Researcher: The target is the sulfur carrier subunit of molybdopterin synthase from Alphaproteobacteria, and the binder is a nanobody.

Target sequence: MARVIPLGKLADLAGAPQLAVPLPLSDPLDWQGLKAALPAMLAEAIDDPRVRVAINGALLPNKLMMQAGAGDEIALLPPVSGG

Starting nanobody: EVQLVESGGGLVQPGGSLRLSCAASGFTFSSILMSWVRQAPGKGLEWVATIGPDGSWIDYVDSVKGRFTISRDNAKKSLYLQMNSLRAEDTAVYYCAKTAGIFPDGESRGQGTLVTVSS

Co-folded model of the target and the binder:
């Protein structure tokens, strides 16, 4: 299982402060696999190019190329509000 | 080797202020989300705040919004938490962490600094 942490207003769309997401049988979890495992409104919201993704605290330069394994933390950062 | 060292805790009266510091080494501090988490006596870990690598993204748990300010200085590899209007329920050991969540991992957080708010 990977752990998804939707931050800020994305947490409202997730319905929980974190979500457990199963890994696909054949692969690490990639972008499409992540979206398929999330609630539909959250999956739609993270398509916004201003939403950023971090794995184990490290921001990804290209979220579409993400790969996550078992025990990884996937943080979803909504567009910047400044605080 | 990753090291995170918290400091600045102490005993304060309700309504008081403290500024916590965290010195980081052994990783590229400027590239990593940083968080403060806390553990009250006899309780589990509670997420307090997270700040993005360039400082432009910040979020707090609702119970501290308007009272606490997270900040970072990437040149000094330091994370800070300015705590104002402290309350008894803020009493906890405060940890800085290189993760966005509340997941305990000894390599992902420091040893903590104790904040006691007592009249």

Where do they meet?

Modeller: The site spans several target strands and loops. It offers hydrophobic side chains, including Ile5, Leu7, Leu59 and Leu77, a loop around Gly57, and the charged Arg3, Arg52 and Glu73. Initially, the nanobody's CDR1 lies against Gly57, CDR2 reaches the leucines, and CDR3 extends toward Glu73 and Ile5. Numbering is sequential along each chain, not an antibody scheme. All structures and outcomes here are computed rather than measured, so real binding may differ.

Researcher: The first round is Ser56→Gln, in CDR2. What happens?

Modeller: Predicted affinity is essentially unchanged. Neither serine nor the longer glutamine keeps a steady contact with the target, and the starting design remains the baseline.

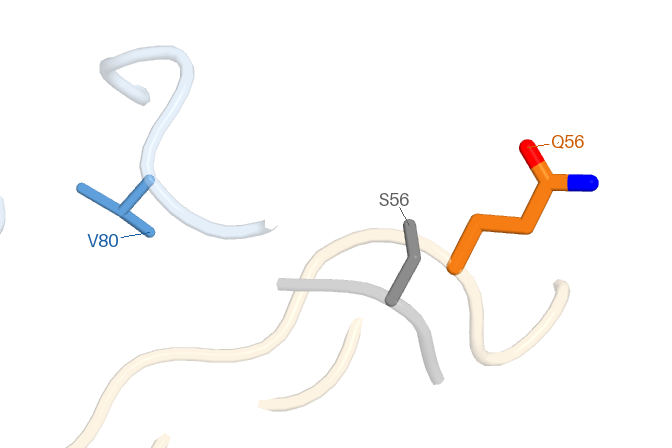
Ser56→Gln near target Val80, with the old side chain gray, the new one orange and the target's residues blue. Only one of the repeated predictions is pictured each time, with dashes for its possible hydrogen bonds; the text goes by what most predictions agree on, which may be fewer bonds.

Researcher: What about Gly52→Leu, in the same loop?

Modeller: This variant is predicted to bind more tightly and becomes the baseline. Glycine has no lasting contact, whereas leucine rests against target Leu59 and Leu77, plausibly burying more hydrophobic surface. The surroundings shift too: binder Trp47 and Thr50 gain contact with target Leu7, while binder Leu33 loses target Leu77 and binder Pro53 loses target Leu59.

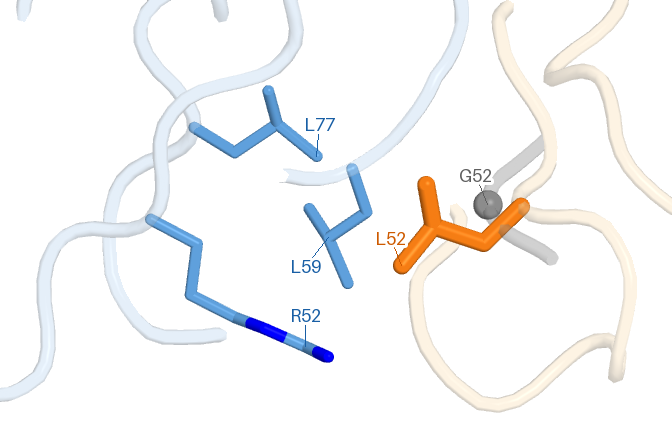
Gly52→Leu with target Arg52, Leu59 and Leu77.

Researcher: And Ala100→Trp, in CDR3?

Modeller: Predicted affinity falls sharply. Alanine fits against target Ile5 and Leu7 while its backbone hydrogen-bonds to target Glu73. With tryptophan there is no reliable placement of the nanobody, so the large ring may simply not fit. Alanine stays.

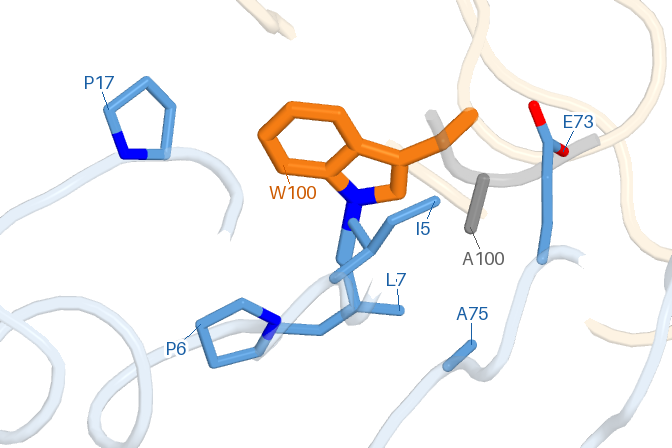
Ala100→Trp among target Ile5, Leu7, Pro17, Glu73 and Ala75.

Researcher: How does Asp59→Ile in CDR2 fare?

Modeller: The modelled interaction is about as strong as before. Aspartate grazes target Gly8, while isoleucine leans on target Pro78. That hydrophobic contact brings no evident advantage, and the baseline keeps aspartate.

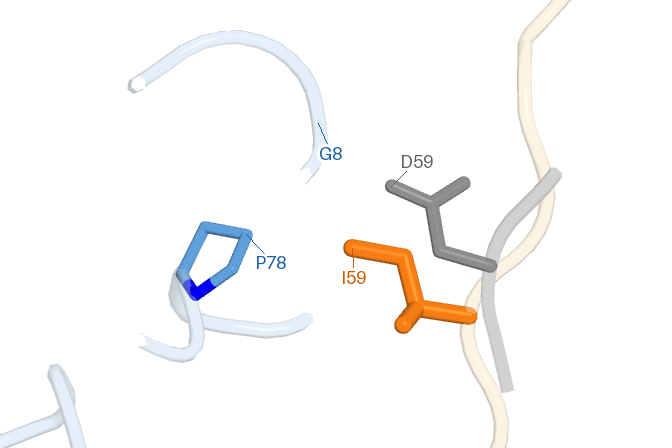
Asp59→Ile beside target Gly8 and Pro78.

Researcher: What does Thr50→Glu do in CDR2?

Modeller: The nanobody is predicted to bind much more weakly, so threonine stays. It sits against target Leu7, and the glutamate variant has no dependable bound arrangement. A likely reason is the cost of taking a carboxylate out of water and putting it beside a leucine.

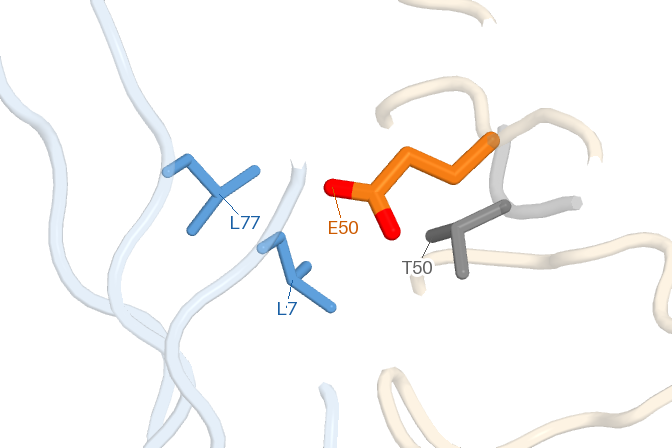
Thr50→Glu with target Leu7 and Leu77.

Researcher: Suppose Leu33→Glu in CDR1 is paired with Ala100→Arg in CDR3.

Modeller: The modelled interaction gets far weaker, and neither mutation is kept. Binder Leu33 lies against target Gly57, with a hydrogen bond between their backbones, and binder Ala100 meets target Ile5 and Leu7. The variant's position is uncertain. Charges may suit these close contacts poorly, but the two mutations' effects cannot be separated.

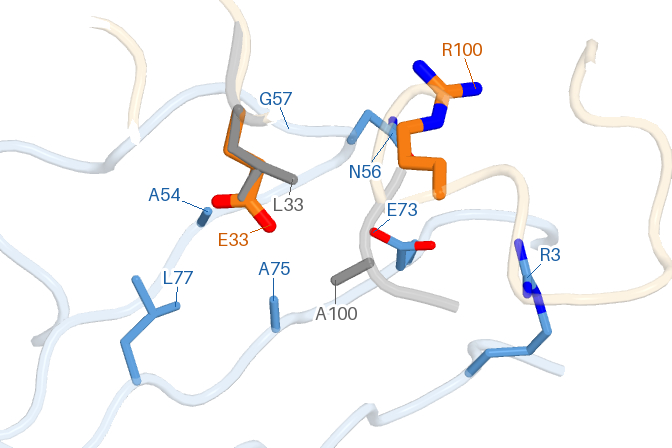
Leu33→Glu and Ala100→Arg laid onto the earlier design's pose, with target residues including Arg3, Gly57, Glu73 and Leu77.

Researcher: What about Trp57→Gln in CDR2 with Phe103→Met in CDR3?

Modeller: Predicted affinity falls, leaving the baseline as it is. Binder Trp57 covers target Leu7, Leu77, Pro78 and Val80 and hydrogen-bonds to the backbone of that proline, whereas binder Phe103 only brushes target Arg3. Losing the broad indole ring is a plausible cause, but the mutations come together and the variant cannot be placed with confidence.

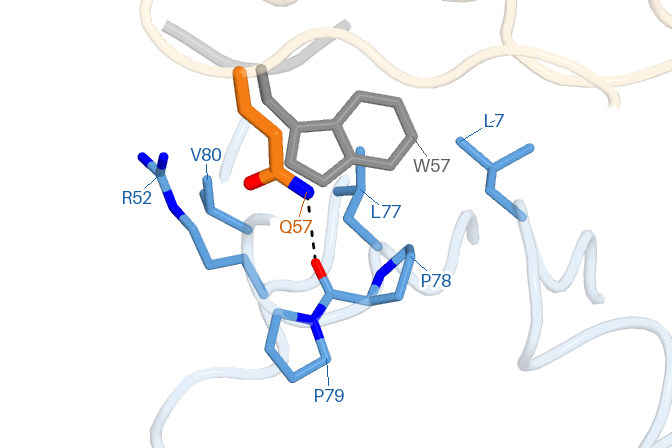
Trp57→Gln with target residues including Leu7, Leu77, Pro78 and Val80.

Researcher: And Ser31→Arg, in CDR1?

Modeller: Predicted affinity holds about level, so serine stays. Both residues only skim target Gly57 and Ala58. A hydrogen bond from the binder's Gly101 backbone to target Glu73 disappears without an apparent net cost.

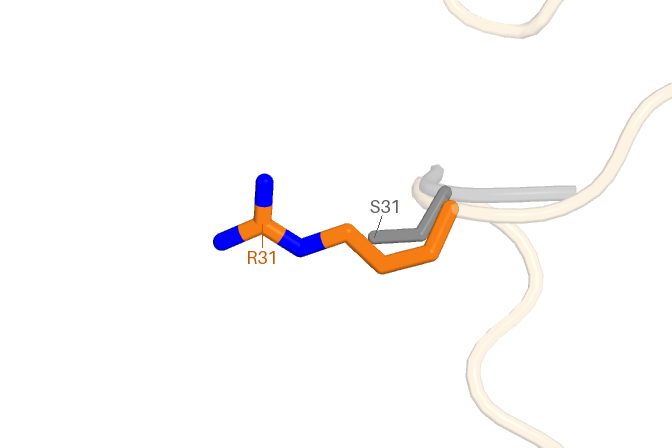
Ser31→Arg, with no target residue close enough to be drawn.

Researcher: What follows from Leu52→Arg in CDR2?

Modeller: The modelled interaction gets much weaker, and leucine is retained. It contacts target Leu59 and Leu77, whereas the arginine variant has no trustworthy pose. A charge probably suits that hydrophobic patch poorly, and the target's own Arg52 nearby could add repulsion.

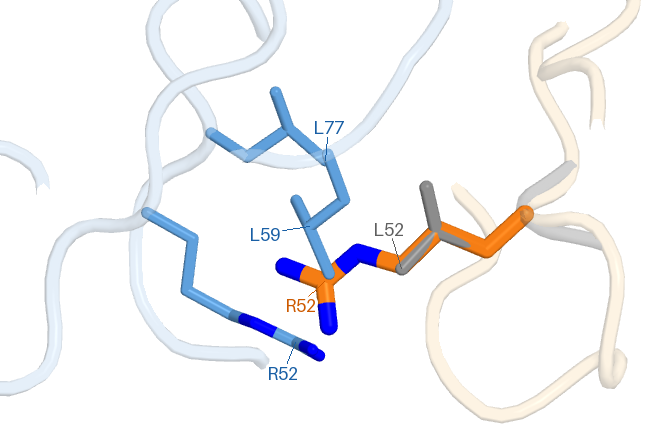
Leu52→Arg laid onto the earlier design's pose, with target Arg52, Leu59 and Leu77.

Researcher: How about Thr99→Gln, in CDR3?

Modeller: Predicted affinity rises, making this the baseline. Threonine touches and hydrogen-bonds to target Glu73, while glutamine instead lies against target Asn56 and Gly57. Its longer polar side chain may reach that loop more comfortably, though the contacts alone do not show why the exchange is favorable.

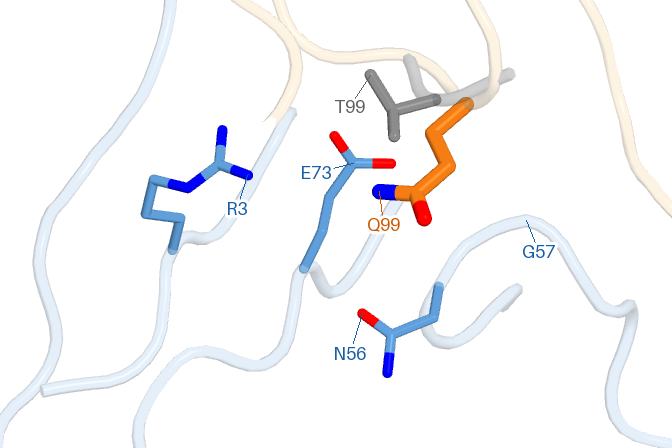
Thr99→Gln with target Arg3, Asn56, Gly57 and Glu73.

Researcher: What is the effect of Ile32→Asn in CDR1?

Modeller: This variant is predicted to bind far more weakly and is set aside. Isoleucine presses against target Gly57, but asparagine makes only glancing contact with that residue and target Asn56. Binder Ile102 also loses target Pro17. The branched hydrophobic side chain seems to cover the glycine better, perhaps steadying the wider interface.

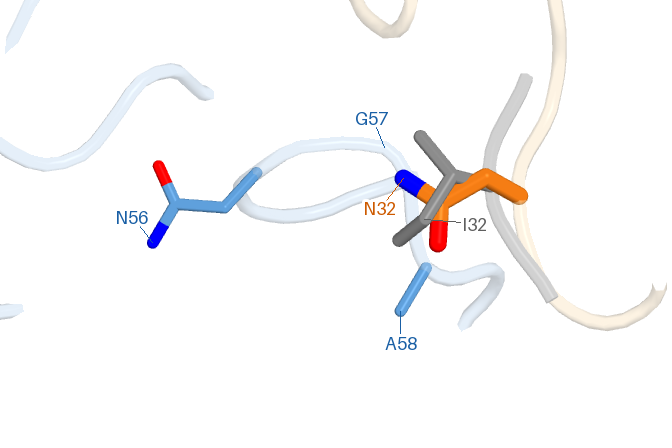
Ile32→Asn beside target Asn56, Gly57 and Ala58.

Researcher: And Ser56→Tyr, in CDR2?

Modeller: Predicted affinity falls steeply, so serine remains. In this baseline it lightly touches target Arg52, and with tyrosine no convincing complex emerges. Glutamine is tolerated here in the starting design, so the rigid ring may be the difficulty, but the contacts do not establish that.

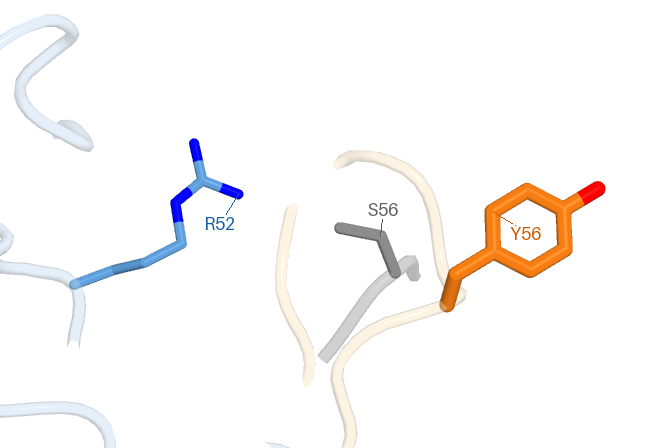
Ser56→Tyr near target Arg52.

Researcher: What happens with Ser31→Arg in CDR1 plus Ile102→Leu in CDR3?

Modeller: The modelled interaction gets stronger, and both mutations enter the baseline. Arginine, like serine, hardly meets target Gly57 and Ala58. Leucine keeps isoleucine's contact with target Pro17 and adds target Ile5. Since Ser31→Arg alone is neutral on an earlier baseline, leucine's different branching is the likelier source of the gain.

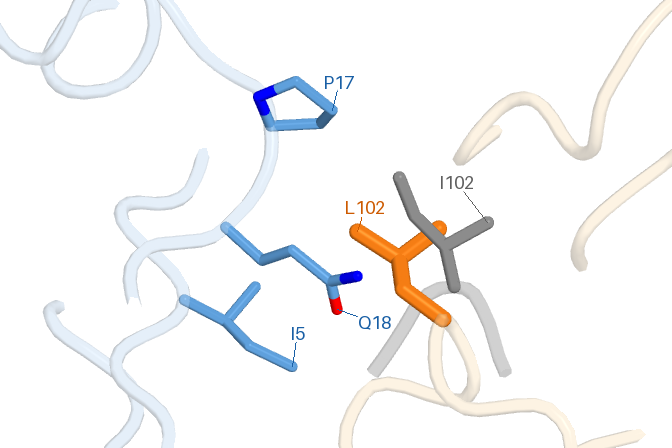
Ile102→Leu with target Ile5, Pro17 and Gln18.

Researcher: And Leu102→Val at that same CDR3 position?

Modeller: Binding is predicted to be much weaker, so leucine stays. Valine gives up the packing against target Ile5 and Pro17 and only grazes target Gln18. It is hydrophobic like leucine and isoleucine but one carbon smaller, which suggests that reach matters here.

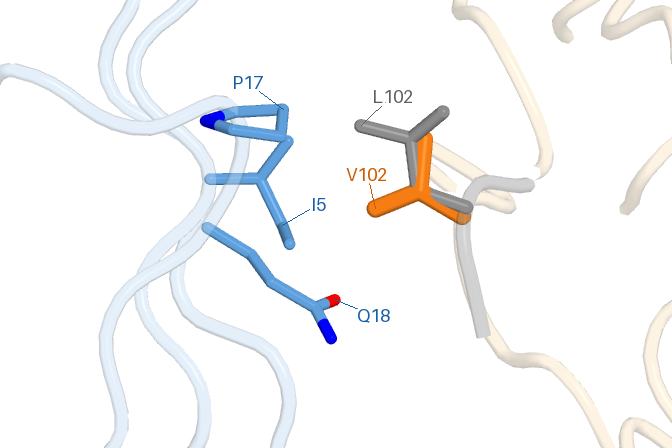
Leu102→Val with target Ile5, Pro17 and Gln18.

Researcher: What does Phe103→Thr do next door?

Modeller: The nanobody is predicted to bind more tightly, and this becomes the baseline. Phenylalanine lies against target Arg3, Ile5 and Gln18, while threonine just brushes that arginine. However, the backbone of binder Leu102 gains a hydrogen bond to target Gln18. The smaller residue may let the loop settle in a way that outweighs the lost packing.

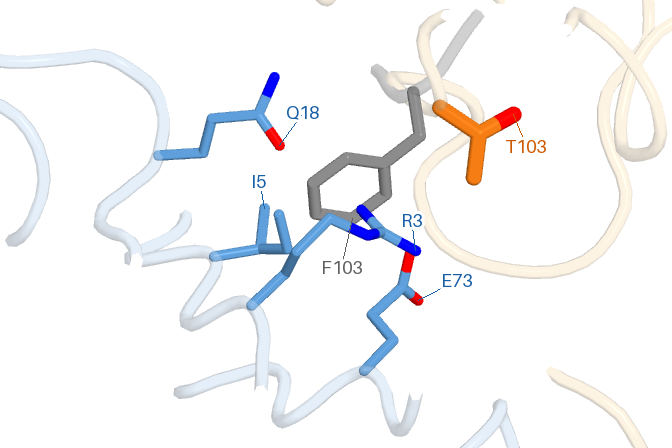
Phe103→Thr with target Arg3, Ile5, Gln18 and Glu73.

Researcher: How does Thr50→Glu in CDR2 fare on this baseline?

Modeller: Predicted affinity again falls a long way, and threonine is kept. It still contacts target Leu7, and glutamate again leaves the binding mode unresolved. The repeat supports the inference that this hydrophobic spot disfavors a negative charge.

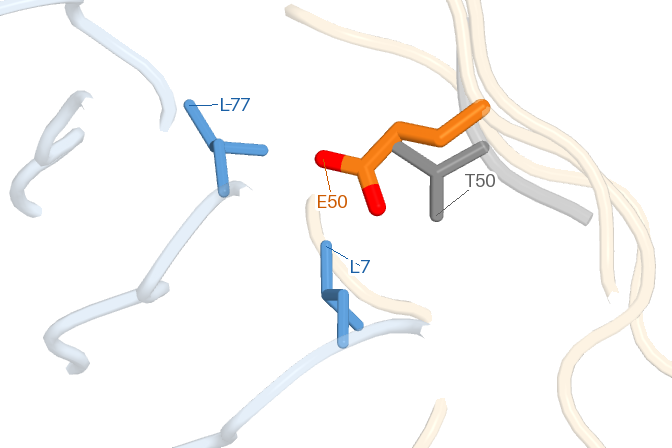
Thr50→Glu beside target Leu7 and Leu77.

Researcher: What about Ile32→Ser in CDR1 together with Trp57→Ile in CDR2?

Modeller: The modelled interaction weakens greatly, so neither is carried forward. In the baseline, binder Ile32 covers target Gly57, and binder Trp57 spans target Leu7, Leu77, Pro78 and Val80. Both replacements are smaller, and isoleucine's side chain cannot hydrogen-bond to the target's Pro78 backbone. The variant has no reliable pose, and either mutation or both could be responsible.

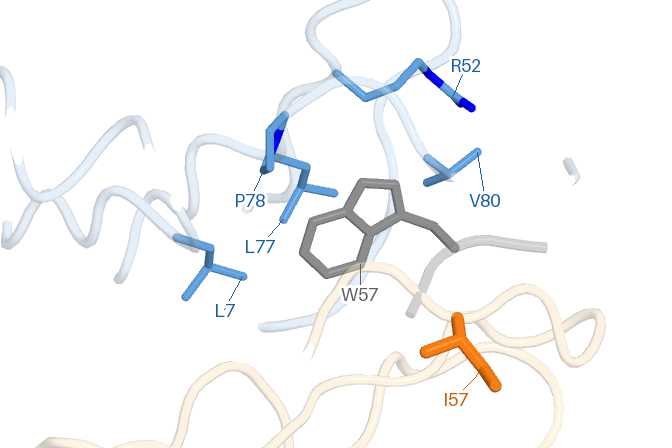
Trp57→Ile with target Leu7, Arg52, Leu77, Pro78 and Val80.

Researcher: And Gly101→Arg, in CDR3?

Modeller: It is predicted to bind far more weakly, and glycine stays. Glycine scarcely touches target Glu73, whereas arginine forms a salt bridge and a backbone hydrogen bond with it, and binder Ala100 gains contact with target Leu7. But the new arginine also presses against the like-charged target Arg3, and binder Leu102 loses its hydrogen bond to target Gln18. Those costs apparently exceed the gains.

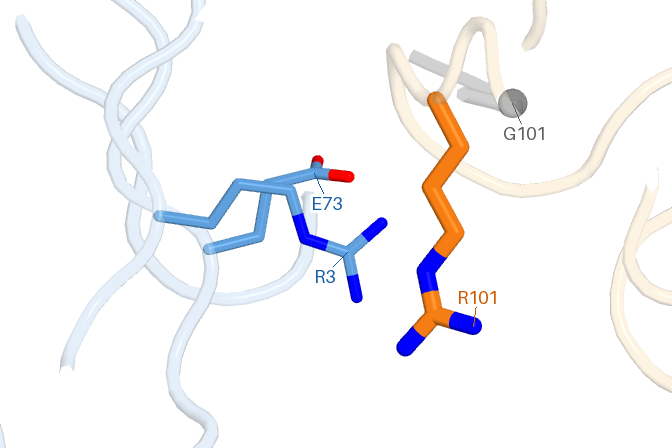
Gly101→Arg with target Arg3 and Glu73.

Researcher: Which design ranks highest overall?

Modeller: The one carrying Ser31→Arg, Gly52→Leu, Thr99→Gln, Ile102→Leu and Phe103→Thr. It is predicted to bind far more tightly than the start, with a confidently modelled interface.

Its sequence: EVQLVESGGGLVQPGGSLRLSCAASGFTFSRILMSWVRQAPGKGLEWVATILPDGSWIDYVDSVKGRFTISRDNAKKSLYLQMNSLRAEDTAVYYCAKQAGLTPDGESRGQGTLVTVSS

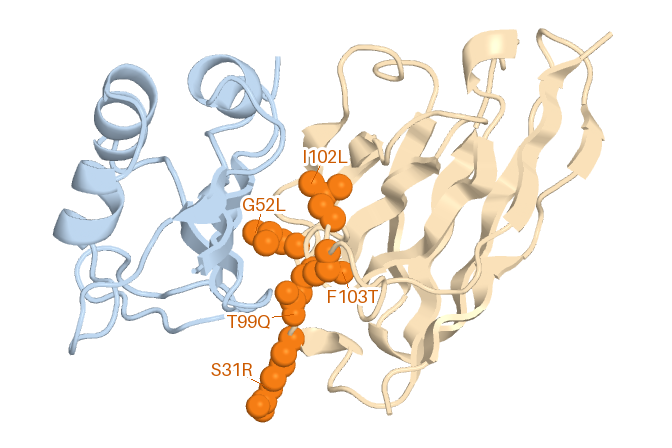
The whole final complex, with the target pale blue, the binder pale orange and the side chains that differ from the start as orange spheres.

Researcher: So what does this target want from a binder?

Modeller: The predictions favor uncharged, largely hydrophobic cover for its leucine-rich patch. Binder Trp57 spans target Leu7, Leu77, Pro78 and Val80, binder Leu52 meets target Leu59 and Leu77, and the binder's Thr50 and framework Trp47 rest on target Leu7. At target Gly57, they favor the binder's hydrophobic Ile32, alongside Leu33 with its backbone hydrogen bond.

In CDR3, they favor a long polar Gln99, which in the final design touches target Asn56 and hydrogen-bonds to target Glu73. Small residues suit binder positions 100, 101 and 103, while 102 benefits from leucine's reach. Binder Ala100 and Leu102 both meet target Ile5, and their backbones hydrogen-bond to target Glu73 and Gln18 respectively.

Binder positions 31 and 59 tolerate the replacements tried. Elsewhere on the binder, the predictions argue against glutamate at 50 or arginine at 52 beside the target's leucines, large rings at 56 or 100, asparagine at 32, a shorter side chain at 102, and a salt bridge from 101 that brings positive charge against target Arg3.